The target is a HAD family hydrolase from an unclassified Streptomyces.

Target sequence: MSDTVAPITPITAKTRQVPRRAAFFDVGGTLVRRALWNEPGLAAYVRHAVAGDLMVLVSSSPLPVVAPLAARLGADEMLTCMRGRGKGYAARTLMREYGFDPADCSAYADEAADLALLTEVGNPVVVGDDPVLLRRARRSTWPVLGDD

Starting nanobody, numbered sequentially along the chain: QVQLVESGGGSVQAGGSLRLSCAASGSTLSDYLIGWFRQAPGKEREGVAALLSSSGITYYADSVKGRFTVSLDNAKNTVYLQMNSLKPEDTALYYCAAKRLFFTGDKYNFPFPYWGQGTQVTVSA

In silico complex, binder last:
Amino acid sequence: MSDTVAPITPITAKTRQVPRRAAFFDVGGTLVRRALWNEPGLAAYVRHAVAGDLMVLVSSSPLPVVAPLAARLGADEMLTCMRGRGKGYAARTLMREYGFDPADCSAYADEAADLALLTEVGNPVVVGDDPVLLRRARRSTWPVLGDD
Amino acid sequence: QVQLVESGGGSVQAGGSLRLSCAASGSTLSDYLIGWFRQAPGKEREGVAALLSSSGITYYADSVKGRFTVSLDNAKNTVYLQMNSLKPEDTALYYCAAKRLFFTGDKYNFPFPYWGQGTQVTVSA
């Protein structure tokens, strides 16, 4: 598994840090599959959390469905009720609100429908084996996480 | 609020082992994402290991993978970092940190709000 995110070293233990970049995680198929953790996606989630990224869940599901999962993961933000291009727009808006450079942000997703989300960030990562996403990853040199 | 206290640091020869402990009070660590961080002189602090208690998933930086192991002892409310095959480049001040898995709605209380004081590890050649 390739680690494409450089570690961020926070200031001293007694000073809280403000994140400088976001990591966007699509939920279904990326972090959870059939009510089970998707280990490669979850490992990446923990890696970004340790790096100090703003941890953002992105989902087509409404808030009451996503919120319990966000609690279990310690997520910082939720972008709910978003589909397709809407996921890309929501991620872009969040990056603007926080003043983050998209080139420094990451996104993880597993379906072709999520291509808009992946194209909004400088560090997109394909999860799983969707043929459309795999073809794009080959063309654009995007990392791919295996879920087998 | 959880308070964290590290212990177990010290001096060791290259190739040796140490076990760091992070004892928690005020809250149960099983409700947290727990991370181990280190900072060498003149360098930025880096995350080296973590445990997501809700799933059991662990993370290790490439520089320590295969040599370090993180684990949680619920009965003692303590997280351990077992460090084997130590190298001089592992010399650093080691911290444990915790982030509550329960979503609080405080989007400015991140990335890890709770930190210990640190314990020094020195590895001589």

Every structure here is computed, and so is every verdict on whether a change helps, hurts or preserves binding; nothing is measured.

We begin with p.Ile57Phe/p.Phe103Tyr. The binder's Ile57, in CDR2, rests on the target's helical Glu39, Leu42 and Ala43, while Phe103, in CDR3, lies against target Ala71, Ala75, Asp76 and Met78. The double mutant is a better predicted binder and becomes the current lead. The pose shifts: Phe57 covers target Leu42, Ala43 and Val46, and Tyr103 has no lasting contact. A ring may suit that nonpolar helix face, but we cannot credit either mutation alone.

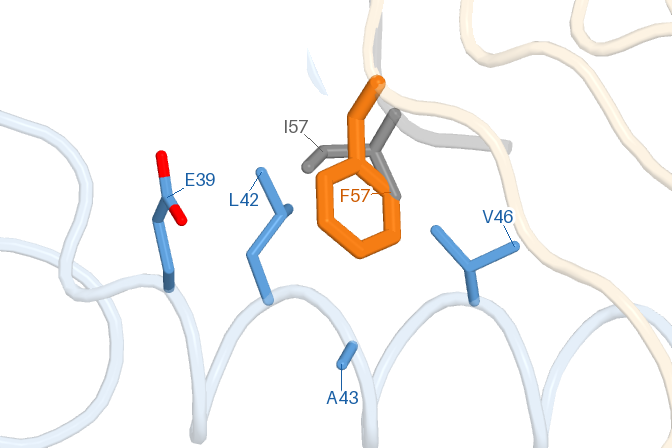
Here p.Ile57Phe is shown with the old side chain in gray, the new one in orange, and target Glu39, Leu42, Ala43 and Val46 in blue. These views use one predicted model apiece and draw its polar contacts as dashes; a bond that most other predictions lack is treated as absent in the text.

Next comes p.Tyr59Arg, at a CDR2 position that leans on target Val46 and Arg47. It is predicted to bind much more weakly, and no reliable pose emerges. A likely reason is that we have lost a ring over the valine and put a positive charge beside the target's own arginine.

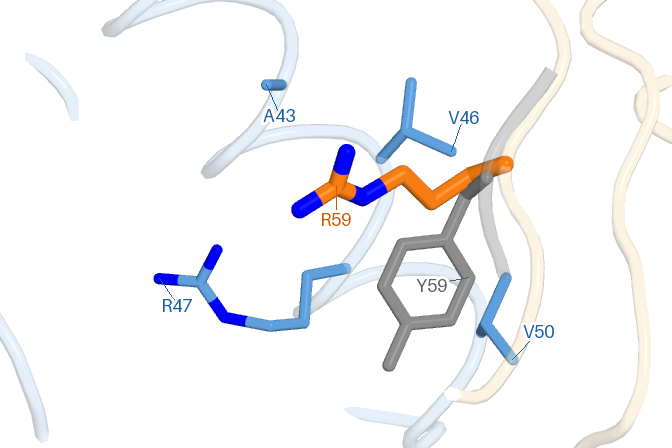
We see p.Tyr59Arg near target Ala43, Val46, Arg47 and Val50.

With p.Leu52Ile, we alter a CDR2 residue nestled against target Leu42 and Leu73. This is predicted to impair binding severely, leaving the binder's placement uncertain. The two side chains are isomers, but isoleucine branches closer to the backbone, so shape probably matters here as well as hydrophobicity.

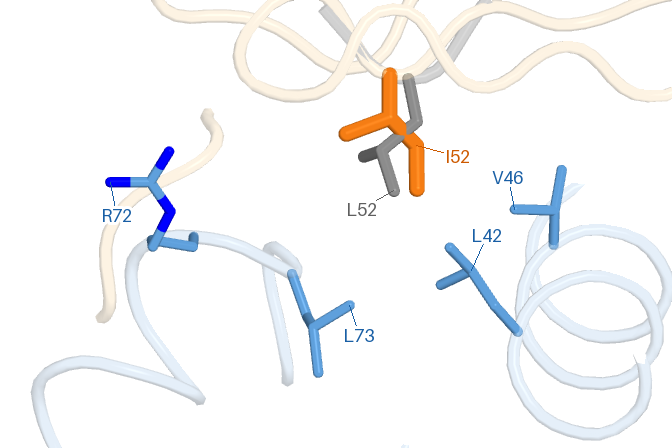
Target Leu42, Val46, Arg72 and Leu73 surround p.Leu52Ile.

The binder's Ser54, also in CDR2, touches target Arg72 and hydrogen-bonds to its backbone. What does p.Ser54Phe do? It gives a far poorer predicted binder, without a trustworthy pose. Phenylalanine cannot make that bond, and its bulk may not fit so near the target's main chain.

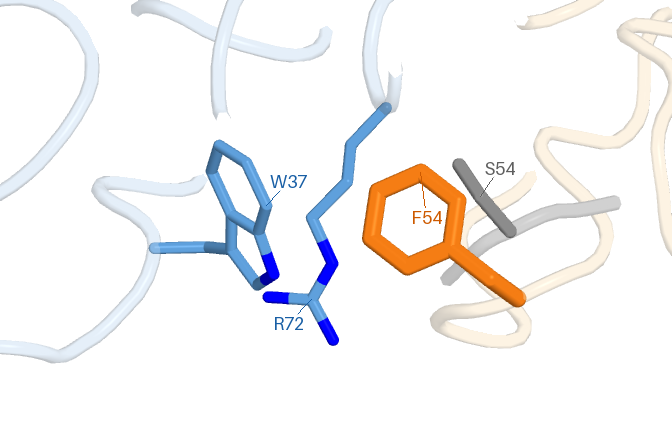
This is p.Ser54Phe beside target Trp37 and Arg72.

In CDR3, p.Lys99Leu replaces a lysine that forms a salt bridge with target Asp76 and a hydrogen bond to the backbone of target Gly74. The change is predicted to diminish binding sharply, and the complex cannot be modelled with confidence. Leucine can supply neither interaction, which suggests that this loop of the target needs a polar, positive partner.

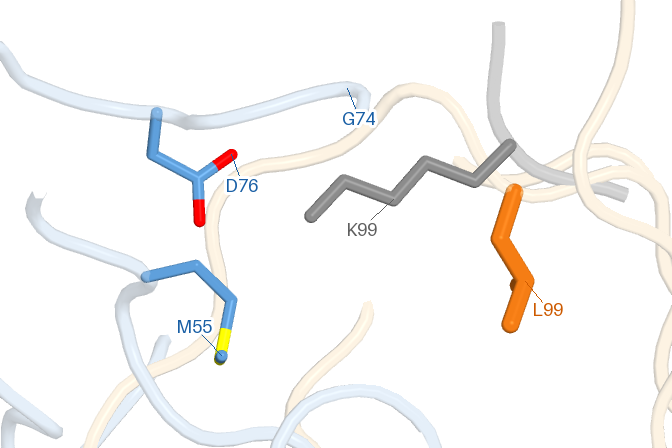
The p.Lys99Leu variant is laid onto the earlier pose, near target Met55, Gly74 and Asp76.

Now take p.Phe57Tyr/p.Phe110Tyr. The binder's Phe57 sits on target Leu42, Ala43 and Val46, and Phe110, in CDR3, only grazes target Gln17. Predicted binding is essentially unchanged, so we keep the current lead. Tyr57 retains the ring's contacts and adds a hydrogen bond to target Glu39. Tyr110 meets target Pro19 and Leu54, and the binder's Tyr103 reaches target Met78. These additions bring no net gain, perhaps because hydroxyls give up bonds to water in exchange.

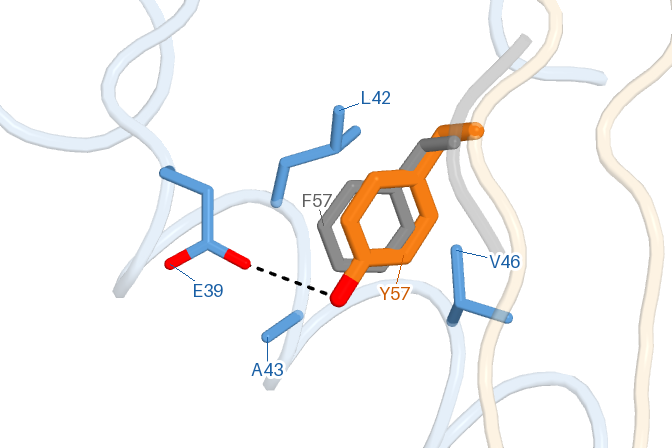
Here p.Phe57Tyr faces target Glu39, Leu42, Ala43 and Val46.

The pair p.Leu101Ala/p.Pro111Trp is in CDR3, where Leu101 skims the target from Ala70 to Gly74 and Pro111 fits against target Gln17, Pro19 and Gly52. The variant is predicted to bind more weakly. In a shifted pose, Ala101 just reaches target Ala75, and Trp111 keeps only Gly52. The binder's Lys99 settles against target Gly74, but its Phe112 leaves target Val50. Proline's compact rigidity may be missed, though either mutation could be responsible.

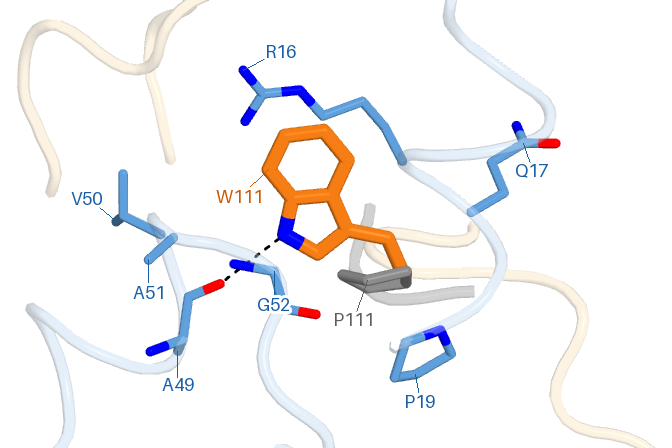
We see p.Pro111Trp with target residues including Gln17, Pro19, Val50 and Gly52.

Back in CDR2, p.Ser54Leu/p.Tyr59Phe changes the serine bonded to the backbone of target Arg72 and the tyrosine on target Val46 and Arg47. The result is a much poorer predicted binder with no dependable pose. Losing the serine's bond could be enough, so we cannot tell whether the tyrosine's hydroxyl matters.

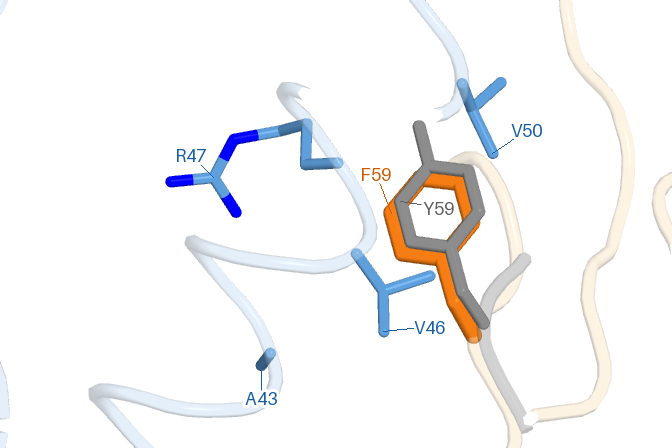
Target Ala43, Val46, Arg47 and Val50 lie near p.Tyr59Phe.

On its own, p.Leu101Tyr enlarges the binder residue that brushes target Ala70 through Gly74. It is predicted to impair binding greatly. The pose moves, and Tyr101 spreads over target Ala70, Ala71, Gly74, Ala75, Asp76 and Met78. Those contacts do not explain the loss, but they show that touching more of the target need not help.

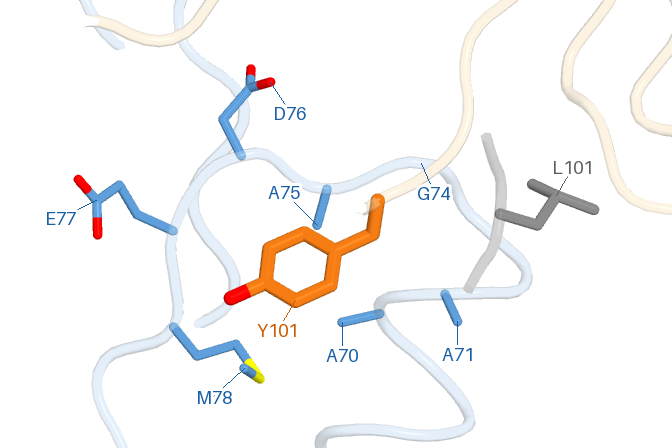
For p.Leu101Tyr, the old binder is laid onto the new pose, near target Ala70, Ala71 and Gly74 through Met78.

Asn109, in the binder's CDR3, makes only glancing contact with target Asp76, and the next trial is p.Asn109Lys. This is predicted to improve binding, and we carry it forward in the current lead. Lys109 lies along target Leu54 and Asp76, while the binder's Pro111 lets go of target Gln17. Lysine plausibly offers both a hydrocarbon stem for the leucine and a positive charge near the aspartate.

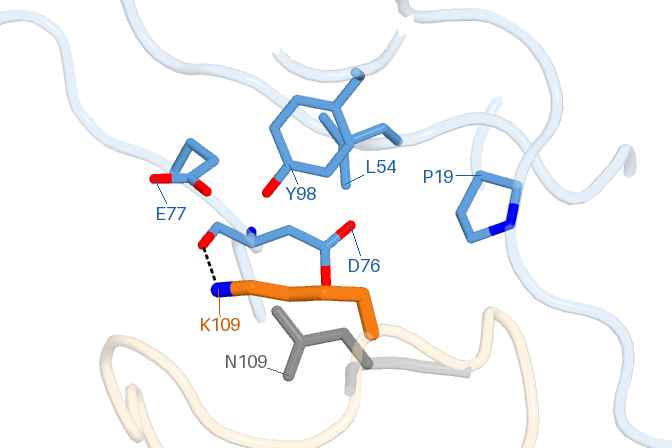
This view shows p.Asn109Lys with target Pro19, Leu54, Asp76, Glu77 and Tyr98.

In p.Phe57Val/p.Pro111Tyr, we replace the binder's ring on target Leu42, Ala43 and Val46, and its proline on target Pro19 and Gly52. Binding is predicted to be far weaker, and no convincing pose is found. Valine may cover too little of the helix, or tyrosine may crowd the proline's niche; the trial cannot separate the two.

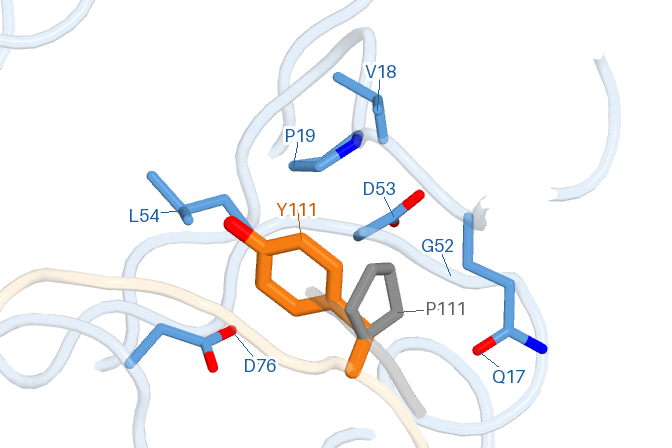
Here p.Pro111Tyr appears with target residues including Gln17, Pro19, Gly52 and Leu54.

Consider p.Ser54Asp/p.Phe57Ile. The binder's Ser54 hydrogen-bonds with target Arg72, and Phe57 still covers target Leu42, Ala43 and Val46. Together the mutations are predicted to diminish binding drastically, and the pose becomes uncertain. The starting design manages with Ile57, so suspicion falls on aspartate. Although it might seem suited to an arginine, it cannot ordinarily donate a hydrogen bond to a backbone carbonyl, as serine can.

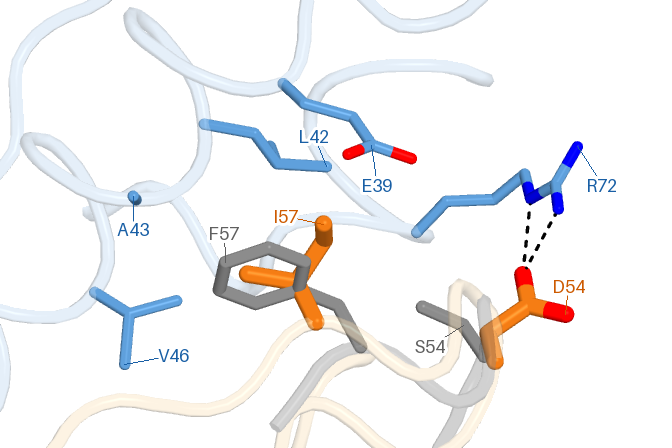
We see p.Ser54Asp/p.Phe57Ile near target Glu39, Leu42, Ala43, Val46 and Arg72.

We turn to p.Phe102Val/p.Tyr108Glu, both in CDR3. Phe102 lightly touches target Ala71, and Tyr108 has no persistent partner on the target. This variant is predicted to bind much more tightly and takes over as the current lead. Val102 merely skims target Ala71, Gly74 and Ala75, and Glu108 makes no lasting contact. Elsewhere, the binder's Tyr103 gains target Glu77, and its Lys109 gains target Pro19. The loop may settle better without the two rings, but the contacts explain little and neither mutation is tested alone.

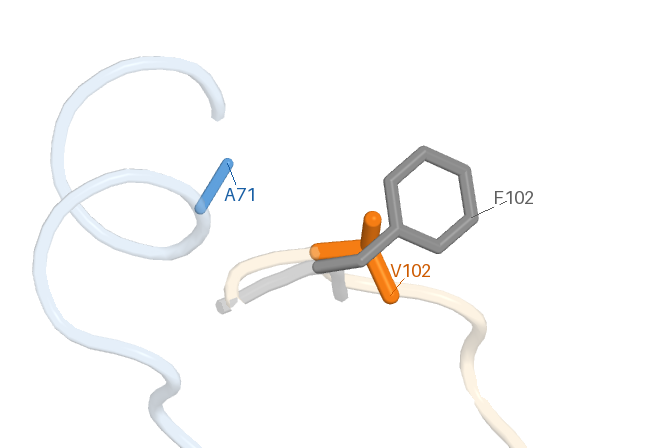
This is p.Phe102Val next to target Ala71.

Then comes p.Leu52Thr/p.Tyr103Asn. The binder's Leu52 rests against target Val46 and Leu73, and Tyr103 by now spans target Ala70, Asp76, Glu77 and Met78. We get a far poorer predicted binder that cannot be placed reliably. Both mutations remove nonpolar surface, and threonine also shares the early branching of the isoleucine tried here.

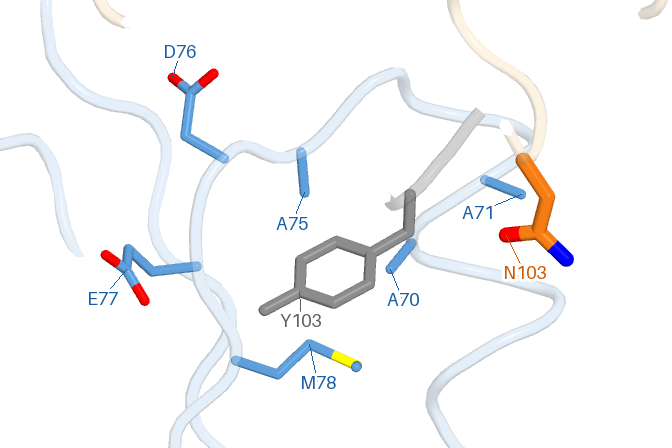
The variant carrying p.Tyr103Asn is laid onto the earlier pose, near target Ala70, Ala71 and Ala75 through Met78.

With p.Tyr59Leu/p.Pro113Gly, we change the binder's tyrosine on target Val46, Arg47 and Val50, plus a CDR3 proline with no stable contact. The pair is predicted to impair binding heavily. Leu59 touches target Ala43, Val46 and Arg47 but misses Val50, and Gly113 grazes target Arg16. Shorter reach at 59 could be the cause, as could a floppier loop.

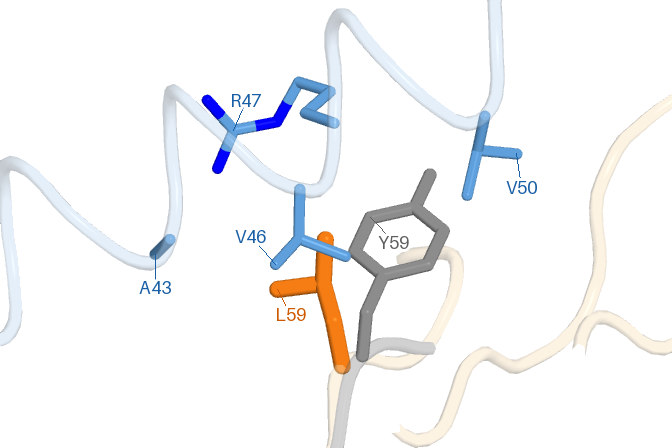
Here p.Tyr59Leu sits by target Ala43, Val46, Arg47 and Val50.

In p.Arg100Leu/p.Tyr103Asn, the CDR3 arginine just brushes target Gly74, while the tyrosine covers target Ala70, Asp76, Glu77 and Met78. This combination is predicted to bind more weakly. Leu100 has no steady partner, the binder's Leu101 moves against target Gly74, and Asn103 only hydrogen-bonds to the backbone of target Asp76. That bond may be a poor trade for a broad ring, though the lost arginine could also matter. Since Asn103 allows a pose here, threonine at 52 probably contributed to the earlier, larger drop.

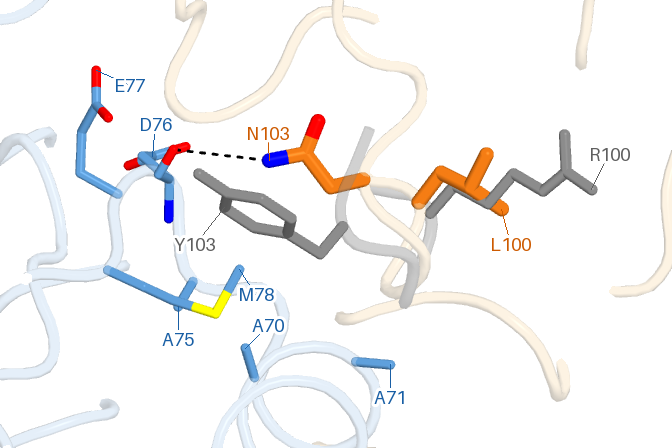
We see p.Arg100Leu/p.Tyr103Asn near target Ala70, Ala71 and Ala75 through Met78.

Another trial, p.Tyr59Ser/p.Pro113His, pairs the binder's tyrosine on target Val46, Arg47 and Val50 with the proline that has no regular contact. It is predicted to diminish binding markedly. Ser59 keeps only target Val46, the binder's Phe57 loses that same valine, and His113 finds no steady partner. The tyrosine may support its neighbor as well as cover the helix, but the proline's role is again unresolved.

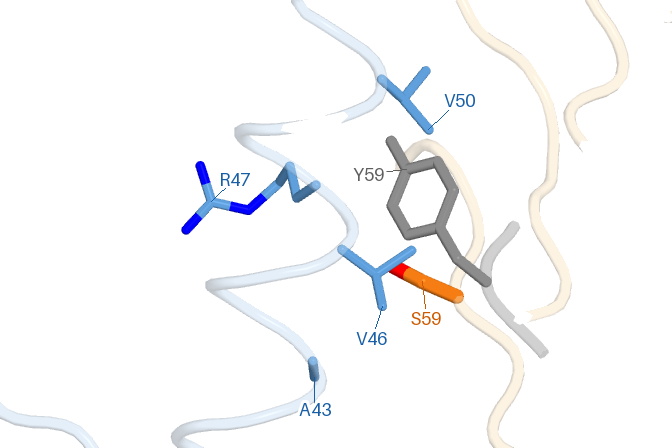
Target Ala43, Val46, Arg47 and Val50 are drawn around p.Tyr59Ser.

In CDR1, p.Leu33Gln alters a residue in light contact with target Val46 and Ala49. The variant is a much poorer predicted binder. Gln33 touches the same residues just as lightly, and the binder's framework Arg45, Tyr95 and Trp115 pick up target Ile11. The contacts do not account for the drop, though a polar amide may be unwelcome beside this nonpolar patch.

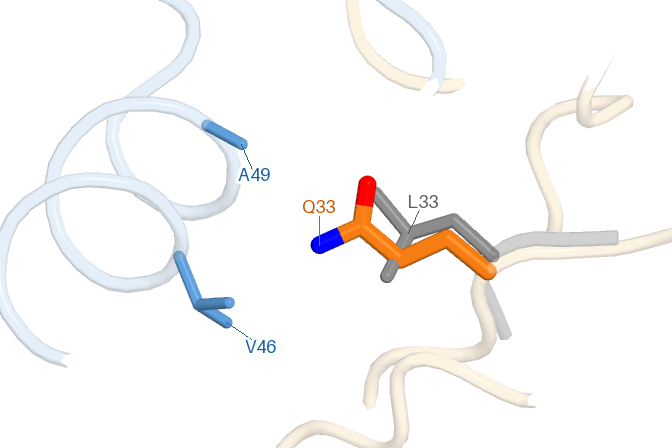
This is p.Leu33Gln beside target Val46 and Ala49.

The best design overall carries p.Ile57Phe/p.Phe102Val/p.Phe103Tyr/p.Tyr108Glu/p.Asn109Lys. It is a far better predicted binder than the start, and its interface is modelled with confidence.

Its sequence is: QVQLVESGGGSVQAGGSLRLSCAASGSTLSDYLIGWFRQAPGKEREGVAALLSSSGFTYYADSVKGRFTVSLDNAKNTVYLQMNSLKPEDTALYYCAAKRLVYTGDKEKFPFPYWGQGTQVTVSA

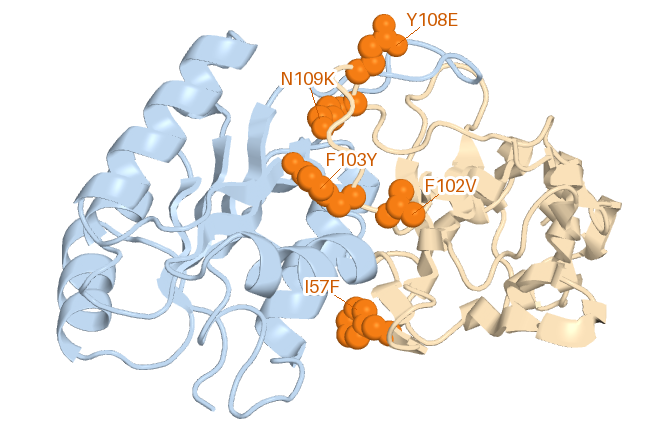
In the whole complex, the target is pale blue, the binder pale orange, and the side chains that differ from the start are orange spheres.

So what does this target want? Over its helix from Leu42 to Val50, the predictions favor well-fitted nonpolar cover: the binder's Leu52, an aromatic ring at 57 and Tyr59, with Leu33 nearby and Phe37 and Phe112 on target Val50. At the backbone of target Arg72, they favor the small hydroxyl of the binder's Ser54. Around target Asp76 they favor lysines, with Lys99 making the salt bridge and Lys109 lying along target Pro19 and Leu54 while hydrogen-bonding to the Asp76 backbone. The binder's Tyr103 covers the target's strand at Glu77 and Met78, and compact Pro111 fits against target Pro19 and Gly52. Valine at 102 and glutamate at 108 are favored as a pair, despite little direct contact.

The predictions argue against early branching at binder position 52, bulk at 54, arginine at 59, loss of the lysine at 99, tyrosine at 101 and glutamine at 33. With less certainty, because the mutations come in pairs, they also disfavor aspartate at 54, smaller side chains at 57, 59 and 103, and large rings at 111.